Mutating a nanobody against an archaeal ParB/Sulfiredoxin domain

The target was a ParB/Sulfiredoxin domain-containing protein from unclassified Candidatus Altiarchaeales.

Target sequence: MVGERKMKTKKDYIPSPEHFKNLTIFREYPGAFIPKDKVPIDKIKISKKHLDFPNPVDEEEVSYIVNDFCLEGWEPIMIDKDYFLTDGQHRLEAAKRIGLKYIDVIIDNTEQFIQK

Starting nanobody, numbered sequentially: EVQLQASGGGFVQPGGSLRLSCAASGYTRIILAMGWFRQAPGKEREFVSAINGVGSGSTYYADSVKGRFTISRDNSKNTVYLQMNSLRAEDTATYYCAPSFKLIGPYYEEEYKYWGQGTQVTVSS

Folding the sequences together gives this model.
């Protein structure tokens, strides 16, 4: 069995598993969700509203991701077209603590497809 | 026209449990989150819980229900559930569900524009 790995490494980037590139949402909503690999973490912004959000980064959840890392659960985070974080705050914080410089993302482009 | 059907309410003793369901249909935009709100007579509507419908499925709870209520969704993303345990008299209210078209959800109440008729929960000693 290819072994489990503790995630205190010197790597800059850990790719998300390939099955996250074949999600049903990509077929259901062509162009509305755009996967993008190896996005620099320092390009990802957190809006003031998101910082005020009542679900702040939970230290225990982040520590669990860092110390008990599971590659099969290393899902891309979600950002909007302006690179503001919309989902995945715990994974983003864990990536920073591990020392990664890049992370895989899915860009939320849904406003482009439903305008009334 | 967006239609929301909340169900599962009823009468229950304090300490009891109920499971609410909400299904959305008739939408033309991608629903990115679903929220639960409640309103007791003579009070303003208040946030209860929300769940993102894509991505990691982040969940959100009002402080008054944390540890007692659990929100979840099915694979369709358009049906959400609210498991309510350890119910108290102050949980008595009409419970409404609403879709959101933004992932950063419940604190942008302006994004919750389509409300169903709700389902009554009554917790009585």
């Amino acid at each position: 069995m290819v072994g489990e790995r503790k995630m205190k490494t010197k790597k800059d980037y850990i790719p998300s598993p390939e099955h996250f590139k074949n999600l049903t949402i990509f077929r259901e909503y062509p162009g509305a969700f755009i996967p993008k690999d190896k996005v620099p973490i320092d390009k990802i912004k957190i809006s003031k509203k998101h910082l005020d959000f009542p679900n702040p980064v939970d230290e225990e959840e982040v520590s669990y991701i860092v110390n008990d890392f599971c590659l099969e659960g290393w899902e891309p985070i979600m950002i909007d077209k302006d690179y503001f974080l919309t989902d995945g705050q715990h994974r983003l914080e864990a990536a920073k603590r591990i020392g990664l410089k890049y992370i895989d993302v899915i860009i939320d482009n849904t406003e482009q497809f439903i305008q009334k | 026209e967006v239609q929301l059907q909340a169900s599962g309410g009823g009468f229950v003793q304090p300490g009891g449990s109920l499971r609410l369901s909400c299904a959305a249909s008739g939408y033309t935009r991608i629903i990115l989150a679903m929220g639960w709100f409640r309103q007791a007579p003579g009070k303003e509507r208040e946030f209860v819980s929300a769940i993102n419908g894509v991505g990691s499925g982040s969940t959100y709870y009002a402080d008054s229900v944390k540890g007692r209520f659990t929100i979840s969704r099915d694979n369709s993303k358009n049906t959400v559930y609210l498991q309510m345990n350890s119910l108290r008299a102050e949980d008595t209210a009409t419970y409404y569900c609403a879709p959101s078209f933004k992932l950063i959800g419940p604190y942008y109440e302006e994004e919750y524009k389509y409300w169903g008729q709700g389902t009554q929960v009554t917790v009585s000693s």

All structures and effects on binding described here were computed, not measured.

The first variant changed the starting design, the initial reference, by T to W at position 28, S to H at position 56 and Y to D at position 108. The binder's T28 had grazed target I114, S56 had hydrogen-bonded to target D87, and Y108 had lain against target K49. The variant underperformed in silico. It had no reliable pose, though one possibility is that histidine could not reproduce serine's compact bond to the aspartate.

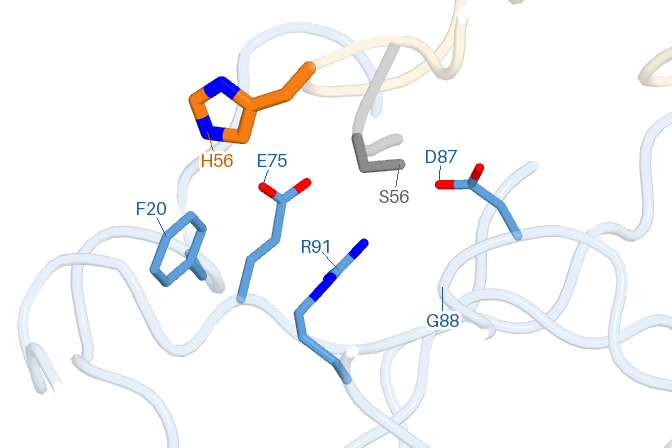
S to H at position 56, overlaid on the reference pose near target E75, D87 and R91, with the old side chain gray, the new one orange and target residues blue. In every panel, a dashed line is a polar contact in that particular model; the description keeps to bonds found in a majority of the models.

Next came I to R at position 30 in CDR1 and Y to N at position 107 in CDR3. The isoleucine had nestled among target Y29, F33, T110 and I114, and the tyrosine had covered target F53 and P54. Predicted affinity fell, and the binding mode was uncertain. A charged arginine probably suited the largely hydrophobic patch poorly.

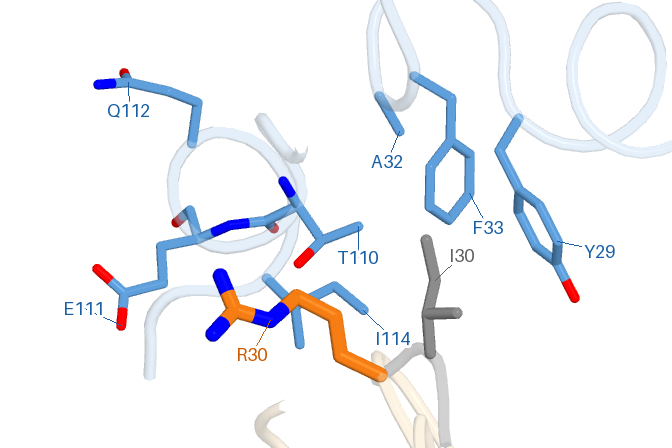
I to R at position 30, overlaid on the reference pose beside target Y29, F33, T110 and I114.

Another variant combined I to S at position 30, I to E at position 104 and E to L at position 110. Besides I30's hydrophobic patch, the old contacts were I104's with target T86 and E110's faint one with target K49. It ranked worse and could not be placed with confidence. Serine may have been too small and polar to stand in for I30.

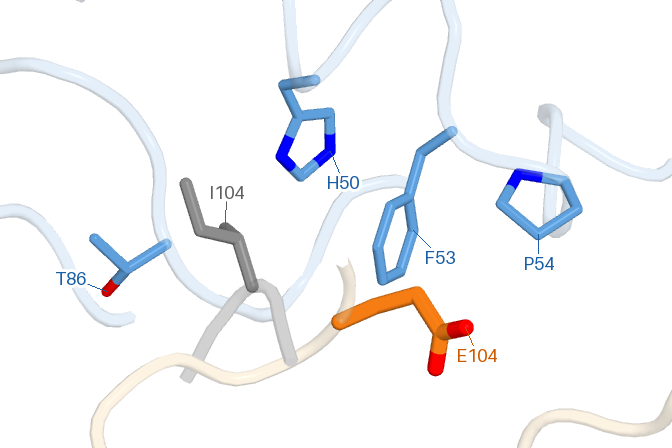
I to E at position 104, overlaid on the reference pose near target H50, F53 and T86.

R to Y at position 29, L to A at position 32 and L to I at position 103 altered residues that had rested on target I114, on F33, and on M78 and T86, respectively. This variant came out behind in the prediction, without a dependable pose. Alanine plausibly fell short of the F33 ring, and isoleucine's early branch may have fitted poorly.

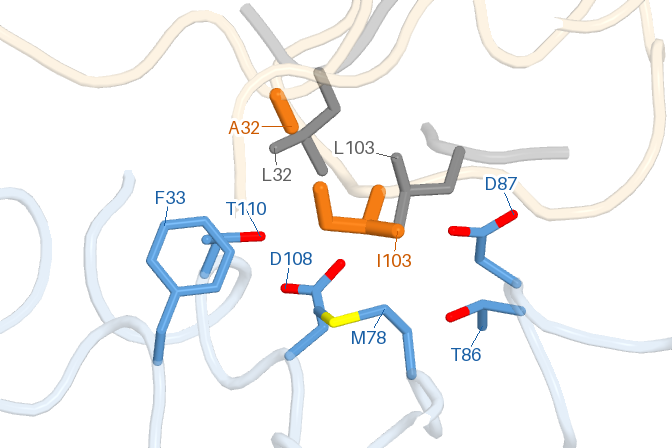
L to I at position 103 and L to A at position 32, near target F33, M78 and T86.

The following mutations were G to V at position 53, S to Y at position 58, I to D at position 104 and G to N at position 105. Neither glycine had held a steady contact, while S58 had hydrogen-bonded to target D87 and I104 had leaned on target T86. Predicted affinity rose, and this variant became the reference. Y58 now lay against target H90 and N105 against target K49, whereas D104 only brushed target H50 and T86, and V53 made no lasting contact. The larger side chains at 58 and 105 probably added useful surface, though no mutation was tested alone.

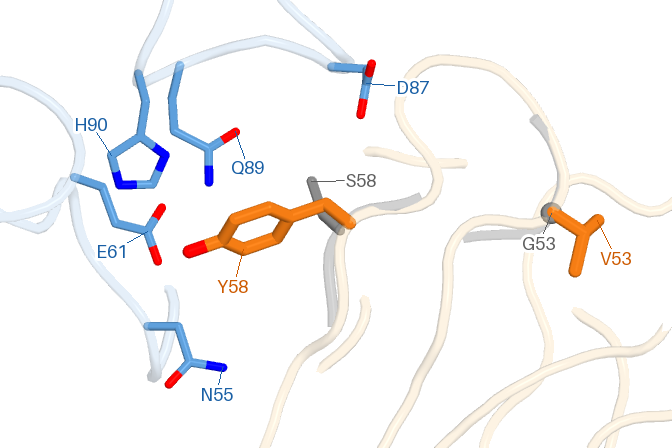
S to Y at position 58 and G to V at position 53, with target N55, E61, D87 and H90.

That reference received R to W at position 29, G to L at position 55, L to F at position 103 and N to Q at position 105. R29 had skimmed target E111 and F113 through Q115, and G55 target E75, M78 and D87. L103 had sat on target M78 and T86, and N105 on target K49. The result ranked far worse, with no trustworthy pose. Every replacement was larger, so crowding is a reasonable guess.

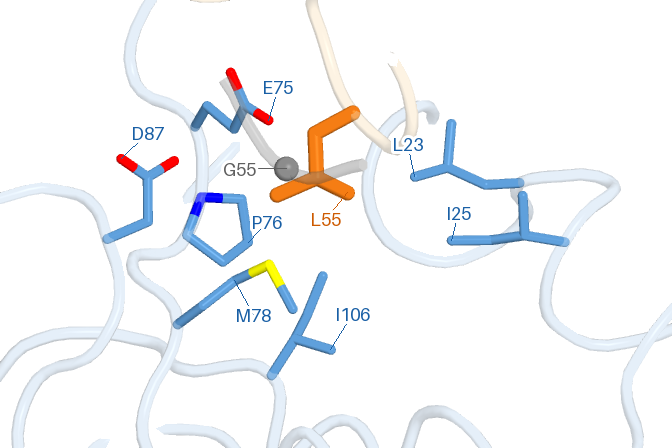
G to L at position 55, near target E75, M78 and D87.

Then came T to R at position 28, L to V at position 103 and D to S at position 104. T28 had shared a backbone hydrogen bond with target Q115, L103 had met target M78 and T86, and D104 had lightly touched target H50 and T86. By the model, this variant was less likely to bind. R28 kept the backbone bond and reached target I114, and S104 remained peripheral. V103 lost steady contact, however, and the binder's V54 left target M78, suggesting that valine was too short at 103.

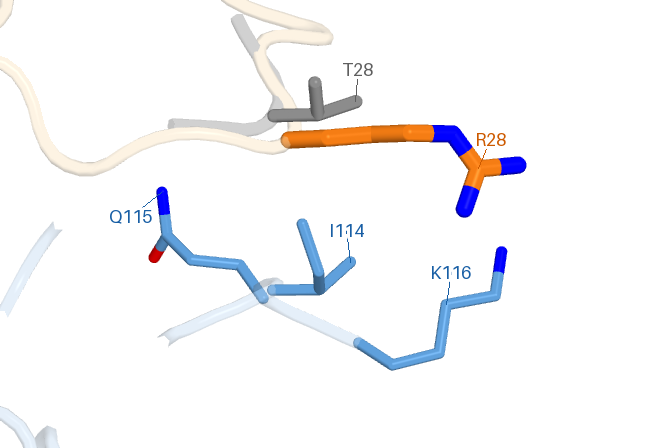
T to R at position 28, beside target I114, Q115 and K116.

A further variant carried L to N at position 32, N to M at position 105, Y to M at position 107 and Y to E at position 108. L32 had contacted target F33, Y107 target P54, and both N105 and Y108 target K49. Predicted affinity fell sharply, and no convincing pose emerged. Polar asparagine was probably a poor partner for F33, and methionine lacked the hydrogen-bonding amide of N105.

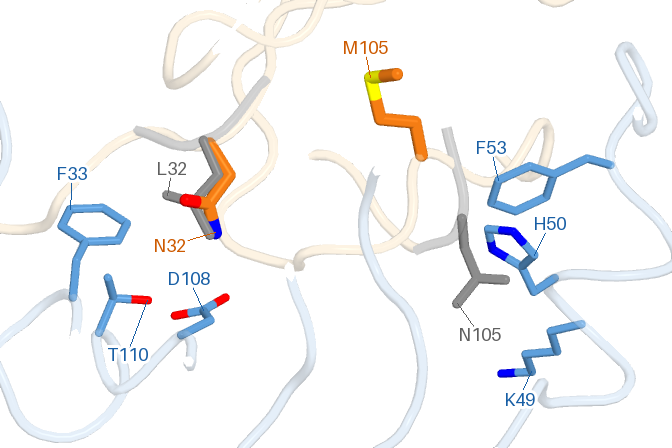
L to N at position 32 and N to M at position 105, overlaid on the reference pose near target F33, K49 and F53.

S to I at position 56 was paired with Y to D at position 107. The serine had bonded to target E75 and D87 through its backbone and to D87 through its hydroxyl, while the tyrosine had rested on target P54. The pair came out far behind in the prediction, its placement unresolved. Isoleucine would have put a branched, nonpolar group among charged residues, a likely cost.

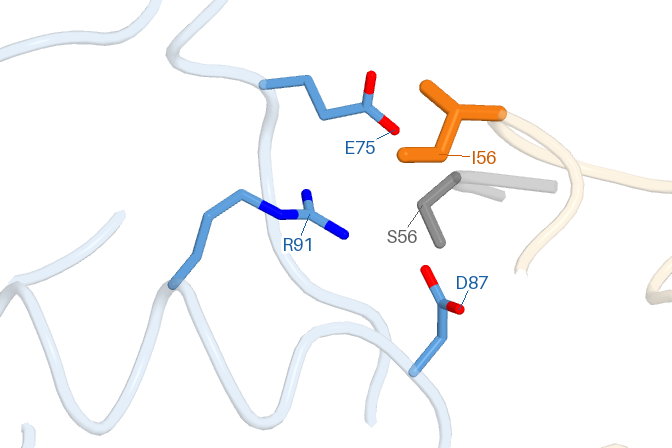
S to I at position 56, overlaid on the reference pose near target E75, D87 and R91.

The next set was L to H at position 32, S to E at position 56, Y to H at position 58 and P to S at position 106. L32 and P106 had lain against target F33 and F53 respectively, Y58 against target H90, and S56 had bonded to target E75 and D87. It underperformed badly in silico and gave no reliable complex. Glutamate may have been repelled by those acidic residues.

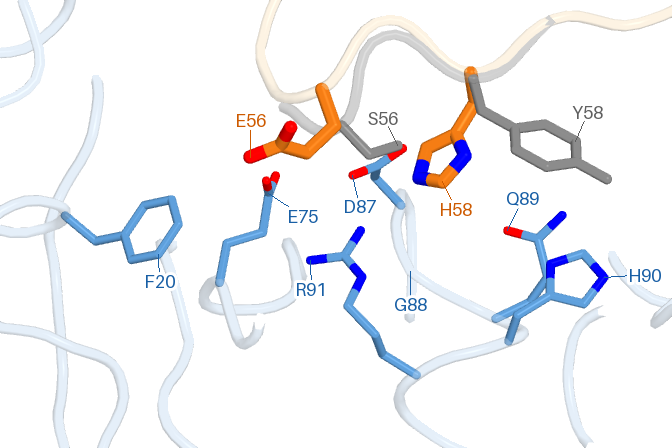
S to E at position 56 and Y to H at position 58, overlaid on the reference pose near target E75, D87 and H90.

R to Y at position 29, L to Y at position 32, G to Y at position 55 and Y to W at position 58 were tried together. R29 and G55 had made only glancing contacts, near target I114 and D87 respectively, while L32 had met target F33 and Y58 target H90. The variant was much less likely to bind, by the model. Its pose was uncertain, but the large rings may simply have lacked room.

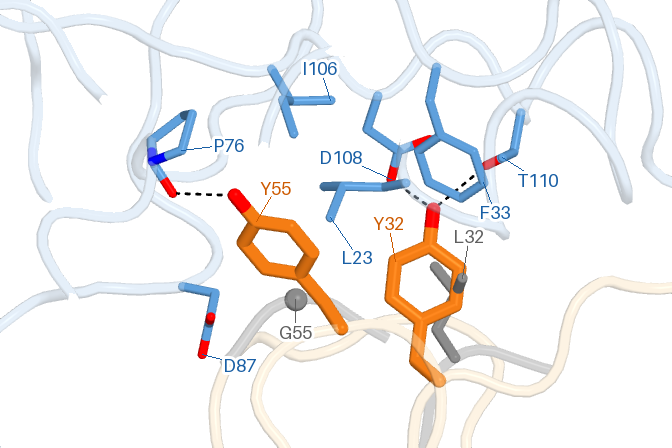
G to Y at position 55 and L to Y at position 32, near target L23, F33, P76 and D87.

Another variant made L to M at position 103 and K to D at position 113. The leucine had touched target M78 and T86, and the lysine had no steady partner. It outperformed the reference by a wide margin in silico and replaced it. M103 held only target T86, and D113 stayed out of contact. Elsewhere, the binder's F47 and Y60 gained contact with target P54, and D104 with target K49. Flexible, unbranched methionine may have let the binder settle differently, although the charge reversal could also have contributed.

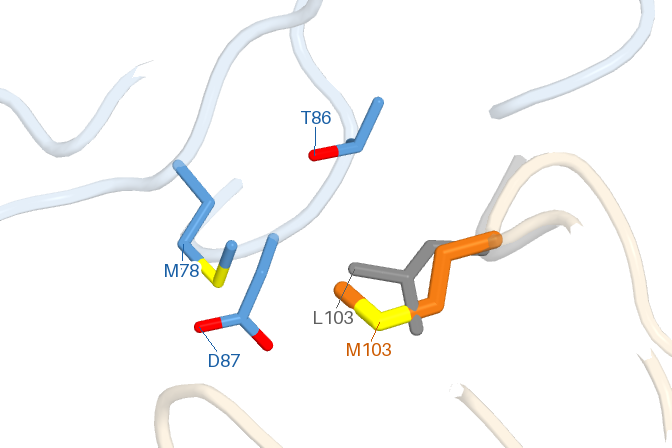
L to M at position 103, near target M78, T86 and D87.

This reference was given T to I at position 28, N to G at position 105 and Y to P at position 107. T28 had its backbone bond to target Q115, and Y107 had covered target F53 and P54. N105 had by now both lain against target K49 and hydrogen-bonded to the backbone of K49, D52 and F53. Predicted affinity dropped steeply. I28 kept the bond and added target I114, and P107 retained target F53, but G105 held nothing steadily. The binder's F47 left target P54, and Y58 traded target E61 for N55. Losing the asparagine's bonds probably loosened the interface.

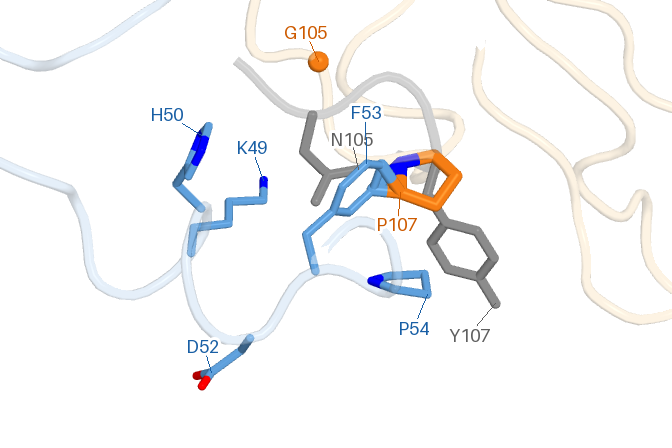
N to G at position 105 and Y to P at position 107, near target K49, D52, F53 and P54.

N to G at position 105 was also combined with T to S at position 28 and P to V at position 106, where proline had rested on target P54. This variant ranked worse. S28 preserved the backbone bond, but G105 merely grazed target K49 and V106 had no stable contact. The binder's D104 also lost its salt bridge to target K49 and its backbone bond to target H50, again suggesting that N105 helped anchor CDR3.

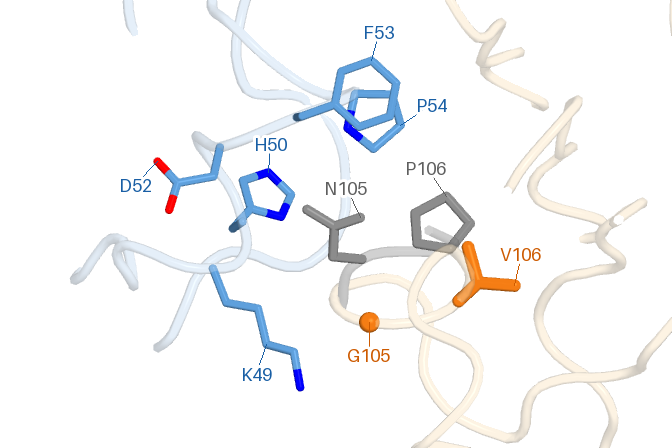
N to G at position 105 and P to V at position 106, near target K49, H50, F53 and P54.

A to V at position 33, F to H at position 101 and Y to G at position 107 came next. Only the tyrosine had made steady contacts, with target F53 and P54. The variant came out ahead in the prediction and became the reference. V33 made no steady contact, H101 brushed target T110, and G107 brushed target P54. Meanwhile, the binder's F47 reached target F53, and R29 bonded to the backbone of target E111. The tyrosine was evidently dispensable here, perhaps because F47 took over its packing, but the credit cannot be divided among the mutations.

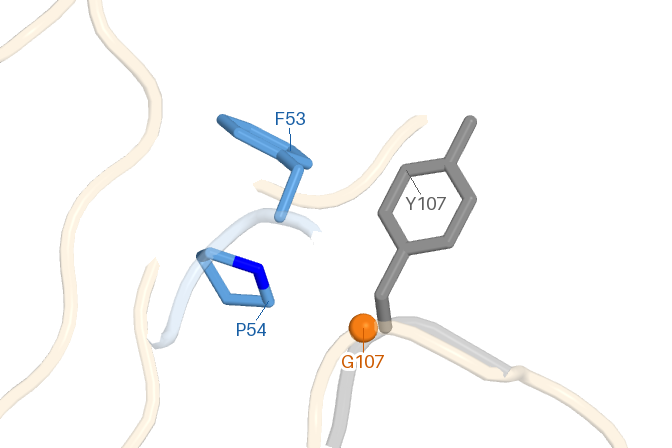
Y to G at position 107, beside target F53 and P54.

That variant was the best overall, with a confidently modelled interface and a predicted affinity far above that of the start.

Final sequence: EVQLQASGGGFVQPGGSLRLSCAASGYTRIILVMGWFRQAPGKEREFVSAINVVGSGYTYYADSVKGRFTISRDNSKNTVYLQMNSLRAEDTATYYCAPSHKMDNPGYEEEYDYWGQGTQVTVSS

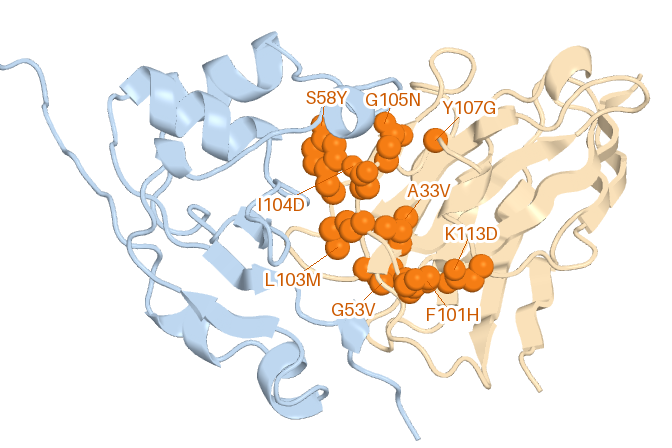
The final complex, with the target pale blue, the binder pale orange and side chains that differ from the start as orange spheres.

The predictions favor a binder with medium-sized hydrophobic side chains around target F33, supplied by I30, L32 and V54. At target D87 they favor small hydrogen-bonding residues, N52 and S56, with glycine kept at 55. The binder's Y58 suits target E61 and H90, while F47, Y60 and P106 cover the target's F53 and P54 patch. In CDR3, they favor flexible M103 against target T86, N105 bonding to the target backbone, and D104, Y108 and E111 around target K49, the acidic residues forming salt bridges. The binder's K77 likewise pairs with target E28.

Since mutations always came in groups, the cautions are inferences. The predictions argue against polar residues at binder positions 30 and 32, bulk at 55, larger or acidic residues at 56, early-branching or aromatic side chains at 103, and any of the tested replacements for N105.